# Designing a nanobody against a Campylobacter DUF2018 domain-containing protein

Our target is a DUF2018 domain-containing protein from Campylobacter.

Target sequence: MDIFESSPRQKFFDIIFNANQNIVETEIENLLIEFVHLKKTLKDKELTISNLDNEAIQDELNDIFIQLSSNILSNSE

Starting nanobody, numbered sequentially along the chain: QVQLQESGGGLVQSGGSLRLSCAASRNTSSIFVMGWYRQAPGNQRELVASILFGVITDYVDSVKGRFTISRDIAENTVYLQMNSLNPEDTAVYYCKGARPGRDGNIHYWGKGTQVTVSS

The predicted pose of the binder on its target:
Amino acid sequence: MDIFESSPRQKFFDIIFNANQNIVETEIENLLIEFVHLKKTLKDKELTISNLDNEAIQDELNDIFIQLSSNILSNSE
Amino acid sequence: QVQLQESGGGLVQSGGSLRLSCAASRNTSSIFVMGWYRQAPGNQRELVASILFGVITDYVDSVKGRFTISRDIAENTVYLQMNSLNPEDTAVYYCKGARPGRDGNIHYWGKGTQVTVSS
């Protein structure tokens, strides 16, 4: 498989299923904690979420796949 | 648009060393894989070394132990350190990067830099 062809999503999930369990748990838990903080902030400000454009979600989602992959790999040394 | 530019090629004696650089024209945070290809006369372009997420490196067997790919932490540049060069390493060396796009990855190529190893 050409390393330049598979997506950040595909590479991220390959990493998740092969990396050290404690490192993966820490990284995922950090993400969930951030999500809880966001939810609490929205509730405190009485804001609701509206639908976002799928294209805008894709770009930011790929950025997250890249960052999480880099964090996991860097900590697996 | 991202543009990749190689430098550091040239003529070197067998057993010598060269360091290739590949500079990107703008912030490359979304470029998640980079690598070096080479093409000798009469051959197809071959992948020589790659670096994934700035961490995981891989090499073609013929250069293992002699070549090292790395990325500067202040990153818009990737390097290929080439030691113990022999005439079979003579080729045009190309930098490649990829970032995610809507319909698969978007690829970027440098224009190439000539490396010539004399006997």
């Amino acid at each position: 498989m050409d390393i330049f062809e598979s997506s950040p999503r595909q590479k991220f999930f390959d990493i998740i299923f092969n990396a050290n369990q404690n490192i993966v748990e820490t990284e995922i838990e950090n993400l969930l904690i951030e999500f809880v903080h966001l939810k609490k902030t929205l509730k405190d400000k009485e804001l609701t979420i509206s639908n976002l454009d799928n294209e805008a979600i894709q770009d930011e989602l790929n950025d997250i796949f890249i960052q999480l992959s880099s964090n996991i790999l860097s900590n697996s040394e | 648009q991202v543009q990749l530019q190689e430098s550091g090629g040239g003529l070197v004696q067998s057993g010598g060393s060269l360091r290739l650089s590949c500079a990107a024209s703008r912030n490359t945070s979304s470029i998640f894989v980079m690598g070096w290809y080479r093409q000798a006369p009469g051959n197809q372009r071959e992948l020589v070394a790659s670096i994934l997420f700035g961490v995981i490196t891989d090499y073609v067997d013929s250069v293992k132990g002699r070549f090292t790919i790395s990325r500067d932490i202040a990153e818009n540049t990737v390097y290929l350190q080439m030691n113990s060069l022999n005439p079979e390493d003579t080729a045009v060396y190309y930098c490649k990067g990829a970032r995610p796009g809507r319909d698969g990855n978007i690829h970027y190529w440098g224009k190439g830099t000539q490396v010539t190893v004399s006997s």

Every structure and binding outcome here is a computational estimate, and none has been measured.

## Ser30Arg and Arg102His

Predicted binding with Ser30Arg and Arg102His improves. In CDR1, Ser30 only grazes the target's Ile66, whereas arginine forms a salt bridge with target Asp63. In CDR3, histidine gives up the salt bridge to target Glu55 but stays against it. The new charge pair may be the more useful, though we cannot separate the substitutions. This design becomes our baseline.

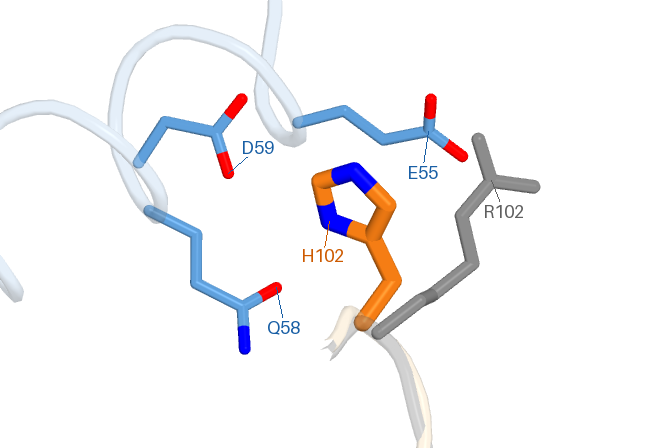
Arg102His near Glu55, Gln58 and Asp59, with the old side chain gray, the new one orange and target residues blue. These views use one predicted model apiece and draw its polar contacts as dashes; the text goes by what most predictions agree on, which may be fewer bonds.

## Leu52Val and Asn105Thr

According to the structural model, Leu52Val with Asn105Thr decreases binding. Valine in CDR2 keeps the contact with target Lys11 and adds Ile3. In CDR3, Asn105 hydrogen-bonds to the target backbone at Phe4, Glu5 and Ser6, while threonine holds only Phe4, perhaps for lack of an amide. We keep the baseline.

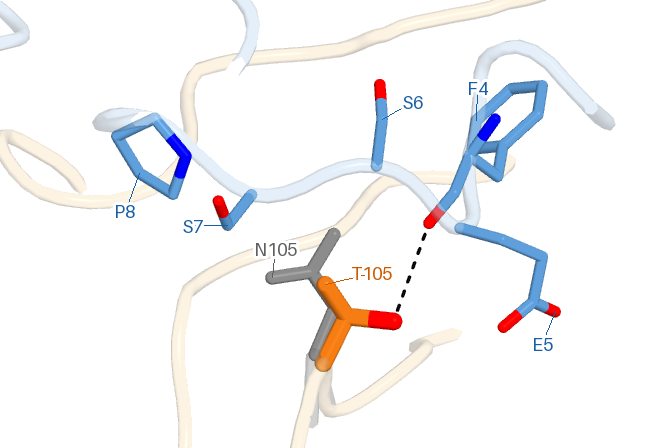
Asn105Thr beside target residues Phe4 through Pro8.

## Phe32Tyr and His102Arg

With Phe32Tyr and His102Arg, the complex is predicted to form less readily. Phe32 in CDR1 lies against the target's Pro8, Lys11 and Ile66. Tyrosine adds Ser7 and a hydrogen bond to the Ser6 backbone, but leaves Lys11. The restored Arg102 touches target Glu55 without recovering its salt bridge. Neither stays.

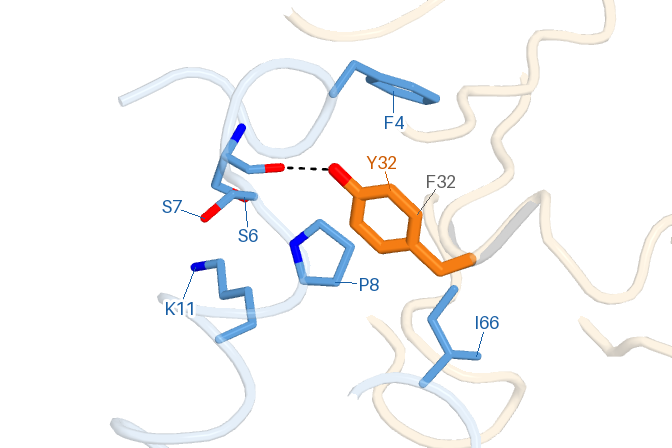
Phe32Tyr with target Ser6, Ser7, Pro8, Lys11 and Ile66.

## Gly35Gln

For Gly35Gln, the prediction is weaker binding than the baseline. Glycine at this CDR1 position hardly meets target Phe4. Glutamine packs against it, but the binder's Tyr37 loses that ring, so the added side chain may be displacing a useful contact. We keep glycine.

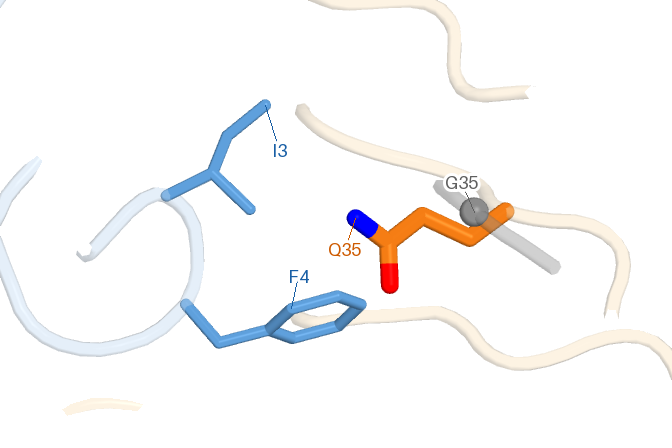
Gly35Gln near target Ile3 and Phe4.

## Phe53Trp and Ile56Thr

If we introduce Phe53Trp and Ile56Thr into CDR2, we expect a far looser partner. Phe53 rests on a largely nonpolar helical patch of the target: Lys11, Ile15, Ile66, Ser69, Ser70 and Leu73. Tryptophan covers these and adds Pro8, but the backbone hydrogen bond to Ser70 disappears. The smaller threonine nearly loses Ile56's contact with target Leu73. Either could be costly, and both are dropped.

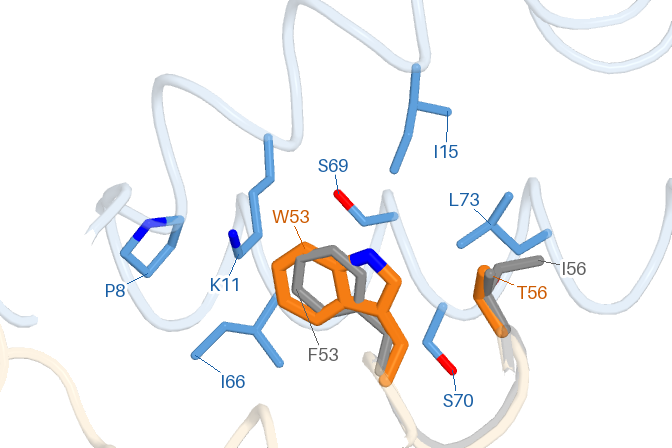
Phe53Trp and Ile56Thr against target Lys11, Ile15, Ile66, Ser70 and Leu73.

## Phe32Trp

Assessing Phe32Trp alone, we find that it underperforms the baseline in the model. The larger ring keeps phenylalanine's partners and adds target Ser6 and Ser7. The binder's His107 gains a hydrogen bond to target Glu5, while Asn105 loses its bond to that residue's backbone. Extra bulk may disturb this loop, so phenylalanine stays.

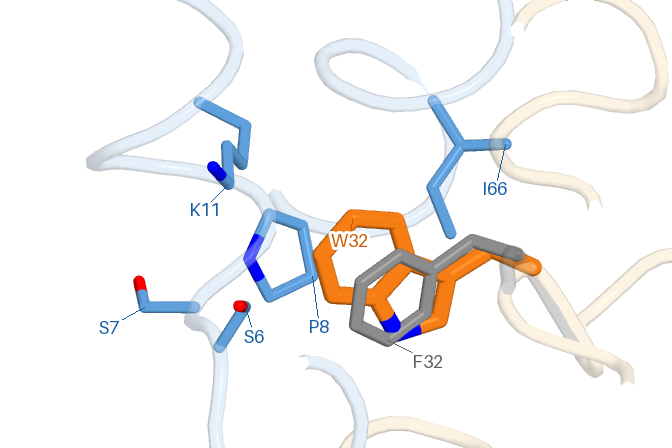
Phe32Trp among target Ser6, Ser7, Pro8, Lys11 and Ile66.

## Met34Phe and His107Arg

Predicted binding with Met34Phe and His107Arg holds about steady. Position 34 in CDR1 only brushes target Phe4 with either side chain. In CDR3, arginine trades a hydrogen bond to the Phe4 backbone for a salt bridge with target Glu5, possibly an even exchange. The baseline stands.

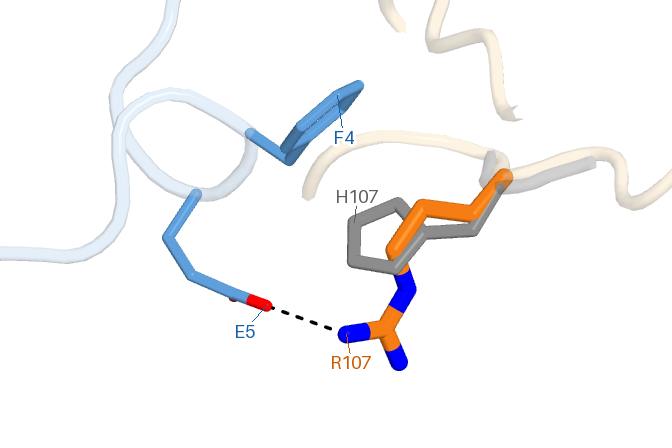
His107Arg beside target Phe4 and Glu5.

## Phe32Val and Val33Tyr

According to the model, Phe32Val with Val33Tyr sharply decreases binding. No reliable pose emerges, so we cannot read new contacts. Shrinking Phe32 could leave a gap by target Pro8 and Ile66, and tyrosine could crowd target Ile3 and Phe4, where Val33 sits. We discard both.

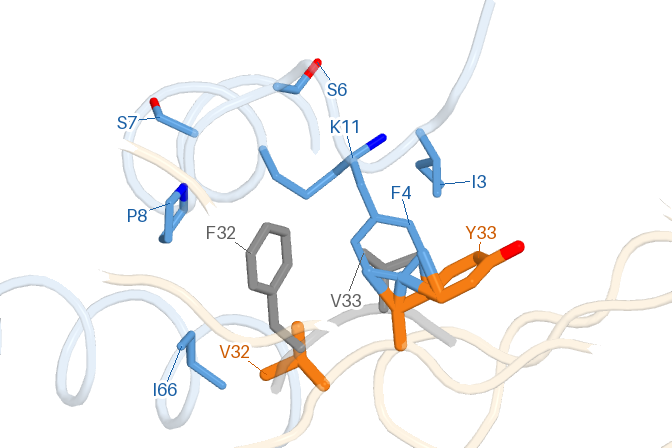
Phe32Val and Val33Tyr with target Ile3, Phe4, Pro8, Lys11 and Ile66.

## Val33Leu and Ala98Phe

With Val33Leu and Ala98Phe, the complex is predicted to form far less readily, and its arrangement is again uncertain. Val33 in CDR1 and Ala98 in CDR3 both touch target Phe4 in the baseline, so enlarging them together may overfill that space. Neither is kept.

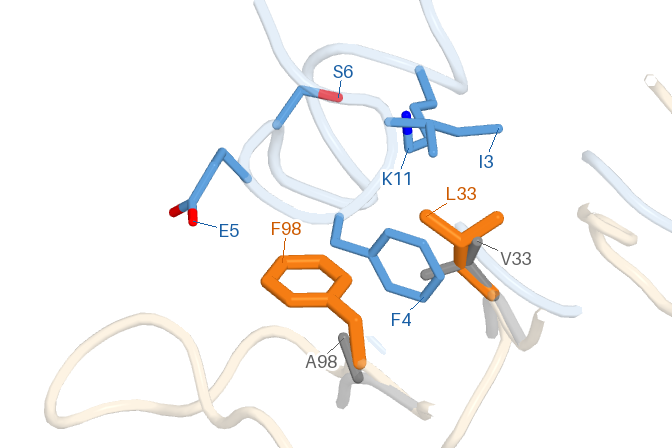
Val33Leu and Ala98Phe, laid onto the earlier design's pose, near target Ile3 and Phe4.

## Phe53Asn and Lys96Met

For Phe53Asn with Lys96Met, the prediction is much weaker binding. Asparagine hydrogen-bonds to target Ser70 and the Ile66 backbone, but abandons Lys11, Ile15 and Ser69. Methionine in CDR3 lies against target Phe4 as lysine does, without the charge. The new polar bonds probably cannot replace the ring's packing, though either substitution may contribute. We keep the baseline.

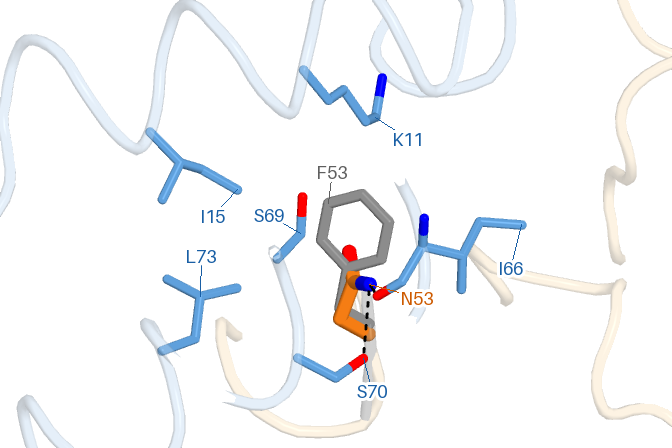
Phe53Asn facing target Lys11, Ile15, Ile66, Ser69, Ser70 and Leu73.

## Gly101His

If we put Gly101His into CDR3, we expect an essentially unchanged partner. Glycine has no consistent target contact, and histidine only skims target Asp59. Small gains and losses elsewhere appear to cancel, and we keep glycine.

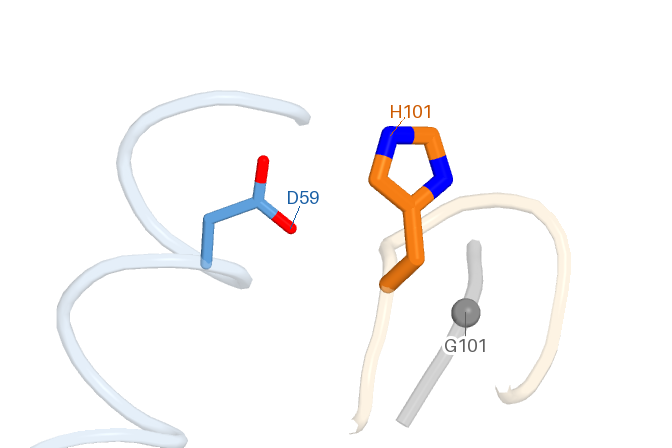
Gly101His near target Asp59.

## Leu52Gln and Lys96Arg

Assessed together, Leu52Gln and Lys96Arg outperform the baseline in the model. Where leucine simply touches target Lys11, glutamine hydrogen-bonds to it. Arginine preserves the packing on target Phe4 and adds a salt bridge to Glu5, and the binder's framework Leu47 now meets Phe4 too. Both substitutions suit their charged neighbours, so we cannot credit just one. This is our new baseline.

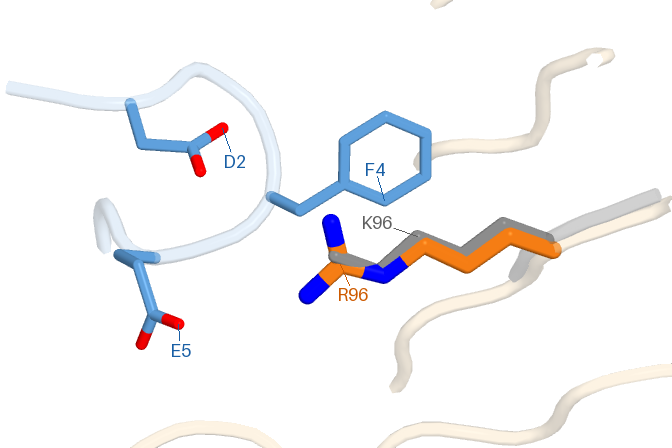
Lys96Arg with target Asp2, Phe4 and Glu5.

## Ile56Arg

Predicted binding with Ile56Arg improves. Arginine's long aliphatic stem can pack much as isoleucine does, and both rest on target Leu73. The binder's Phe53 also recovers its backbone hydrogen bond to target Ser70, which may help, but the contacts do not fully explain the gain. Arg56 joins the baseline.

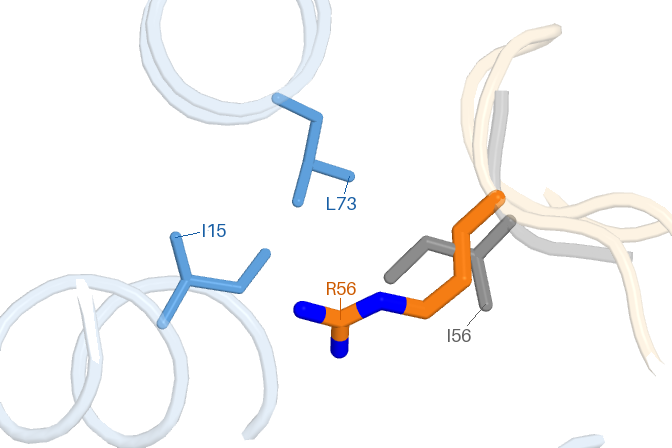
Ile56Arg near target Ile15 and Leu73.

## Val33Leu and Pro100Val

According to the model, Val33Leu with Pro100Val greatly decreases binding. Leucine keeps target Ile3 and Phe4 but loses Lys11, which Val33 now touches. In CDR3, valine keeps proline's contacts with target Pro8 and Asn62 but loses Ile66, and may also loosen the loop. We keep neither.

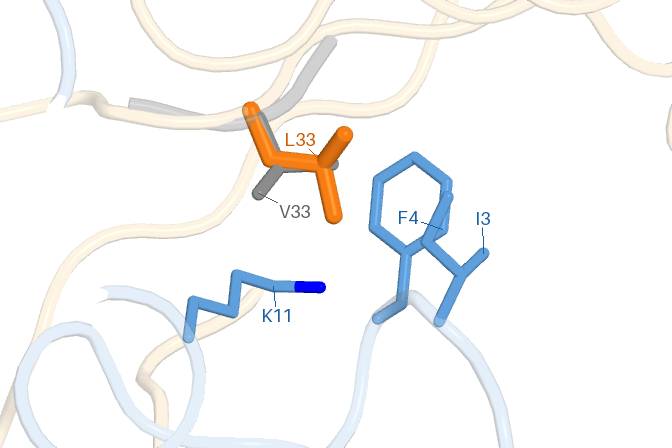
Val33Leu beside target Ile3, Phe4 and Lys11.

## Gly35Leu and Arg56Lys

With Gly35Leu and Arg56Lys, the complex is predicted to form much less readily. Lysine still lies against target Leu73. Leucine reaches target Ile3 and Phe4, but the binder's Tyr37 loses Phe4, and Arg96 loses its salt bridges to target Asp2 and Glu5. This resembles the disruption from Gly35Gln, although lysine may contribute. The baseline remains.

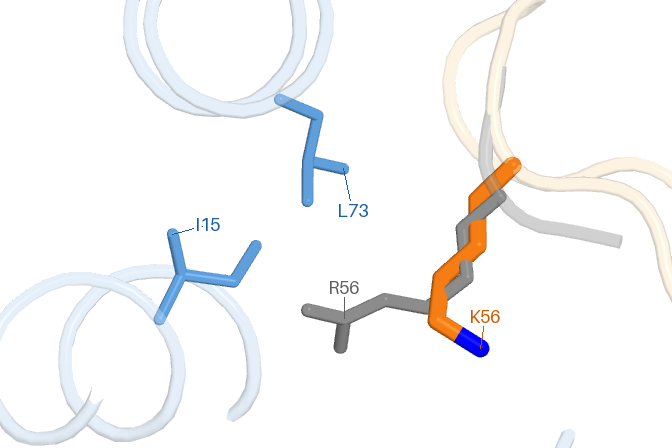
Arg56Lys near target Ile15 and Leu73.

## Pro100Leu and His102Tyr

For Pro100Leu with His102Tyr, the prediction is far weaker binding. Leucine, like valine before it, holds target Pro8 and Asn62 but misses Ile66. Tyrosine leaves target Glu55 and finds no stable partner. CDR3 seems to fit less closely, and we drop both.

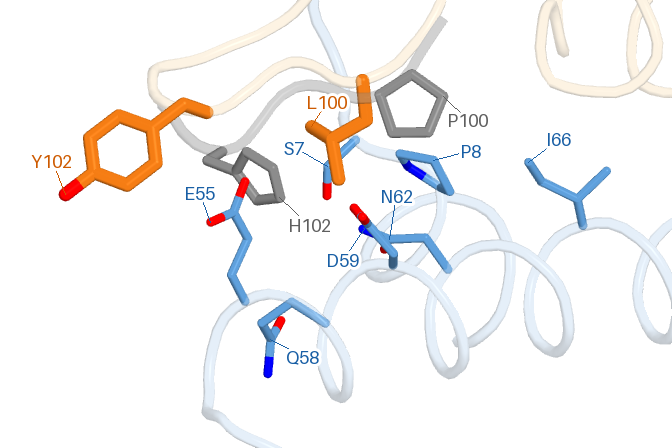
Pro100Leu and His102Tyr with target Pro8, Glu55, Asn62 and Ile66.

## Gly35Lys

If we introduce Gly35Lys, we expect a looser partner. Lysine makes a salt bridge with target Glu5 that glycine cannot, but the binder's Val33 shifts from target Ile3 and Phe4 to Glu5. Once more, a side chain here seems to upset the packing around Phe4. Glycine stays.

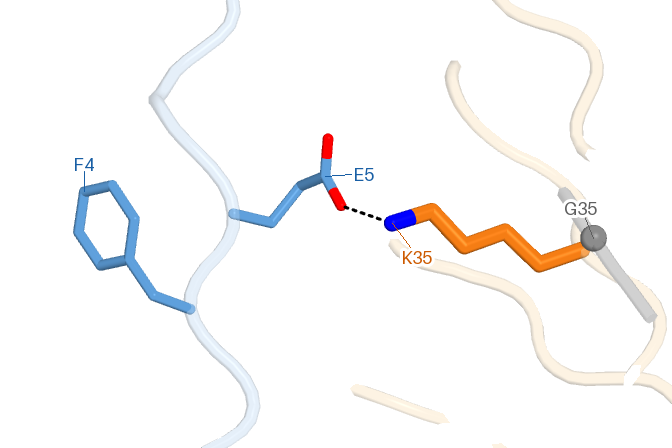
Gly35Lys beside target Phe4 and Glu5.

## Phe53Arg and Asn105Pro

Assessed together, Phe53Arg and Asn105Pro fall far below the baseline in the model, with no trustworthy pose. Arginine would bring charge to the target's nonpolar patch, close to Lys11, and proline lacks the amide for bonding to the target backbone from Phe4 to Ser6. These explanations are tentative, and neither substitution is kept.

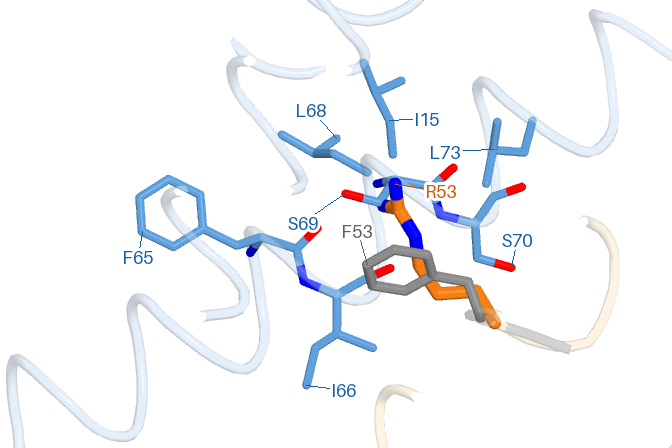
Phe53Arg, laid onto the earlier design's pose, near target Ile15, Ile66, Ser70 and Leu73.

## Ser50Tyr and Ala98Pro

Predicted binding with Ser50Tyr and Ala98Pro worsens greatly. Tyrosine in CDR2 packs against target Ile3, which serine only grazes, while position 98 remains marginal to target Phe4. Meanwhile the binder's Val33 loses Ile3, Pro100 loses Pro8, and Phe53 loses its bond to Ser70. Crowding or a reshaped CDR3 could be responsible. We keep the baseline.

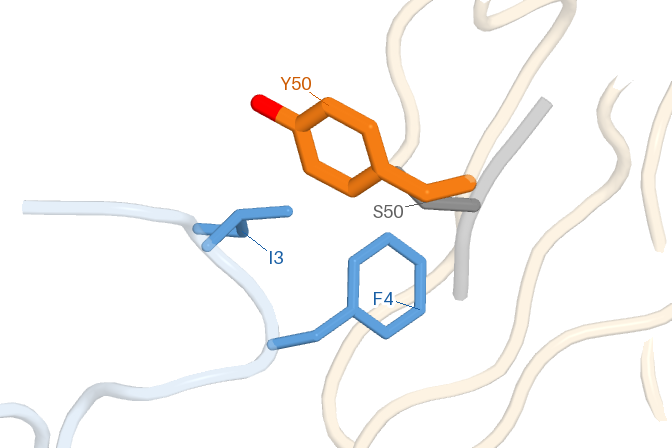
Ser50Tyr near target Ile3 and Phe4.

## What this target wants from a binder

Our best design carries Ser30Arg, Leu52Gln, Ile56Arg, Lys96Arg and Arg102His. It is predicted to bind far better than the starting nanobody, with a confidently modelled interface.

Final sequence: QVQLQESGGGLVQSGGSLRLSCAASRNTSRIFVMGWYRQAPGNQRELVASIQFGVRTDYVDSVKGRFTISRDIAENTVYLQMNSLNPEDTAVYYCRGARPGHDGNIHYWGKGTQVTVSS

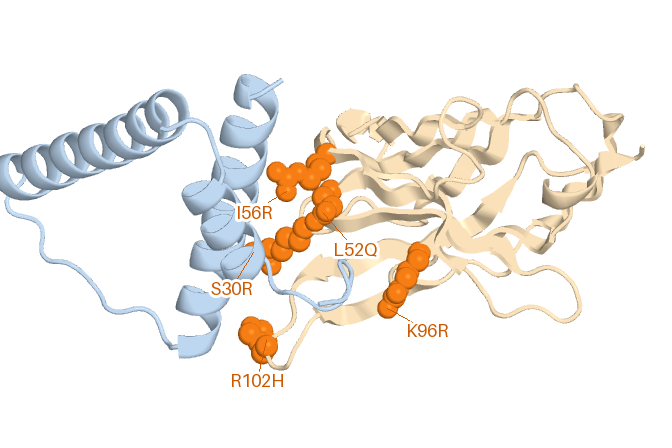
The final complex, with the target pale blue, the binder pale orange and side chains that differ from the start as orange spheres.

The predictions favor preserving a snug, largely nonpolar core. That means phenylalanine at binder position 53 on the target's helical patch, Phe32 and Pro100 against target Pro8 and Ile66, and compact Val33 beside target Ile3 and Phe4. Binder Tyr37 and Leu47 also cradle Phe4, with glycine at 35 apparently leaving the room they need.

Around that core, the predictions favor long or polar side chains on the binder: Arg30 for target Asp63, Arg96 for Asp2 and Glu5, Gln52 for Lys11, Arg56 along Leu73, and Asn105 for the backbone from Phe4 to Ser6. Of these, only Arg56 is tested alone.

They disfavor added bulk around target Phe4, a larger ring at binder position 32, and replacing binder Phe53 or Pro100, though those last replacements always come paired with another substitution. On this target, a new contact seems worth little if it displaces the packing already there.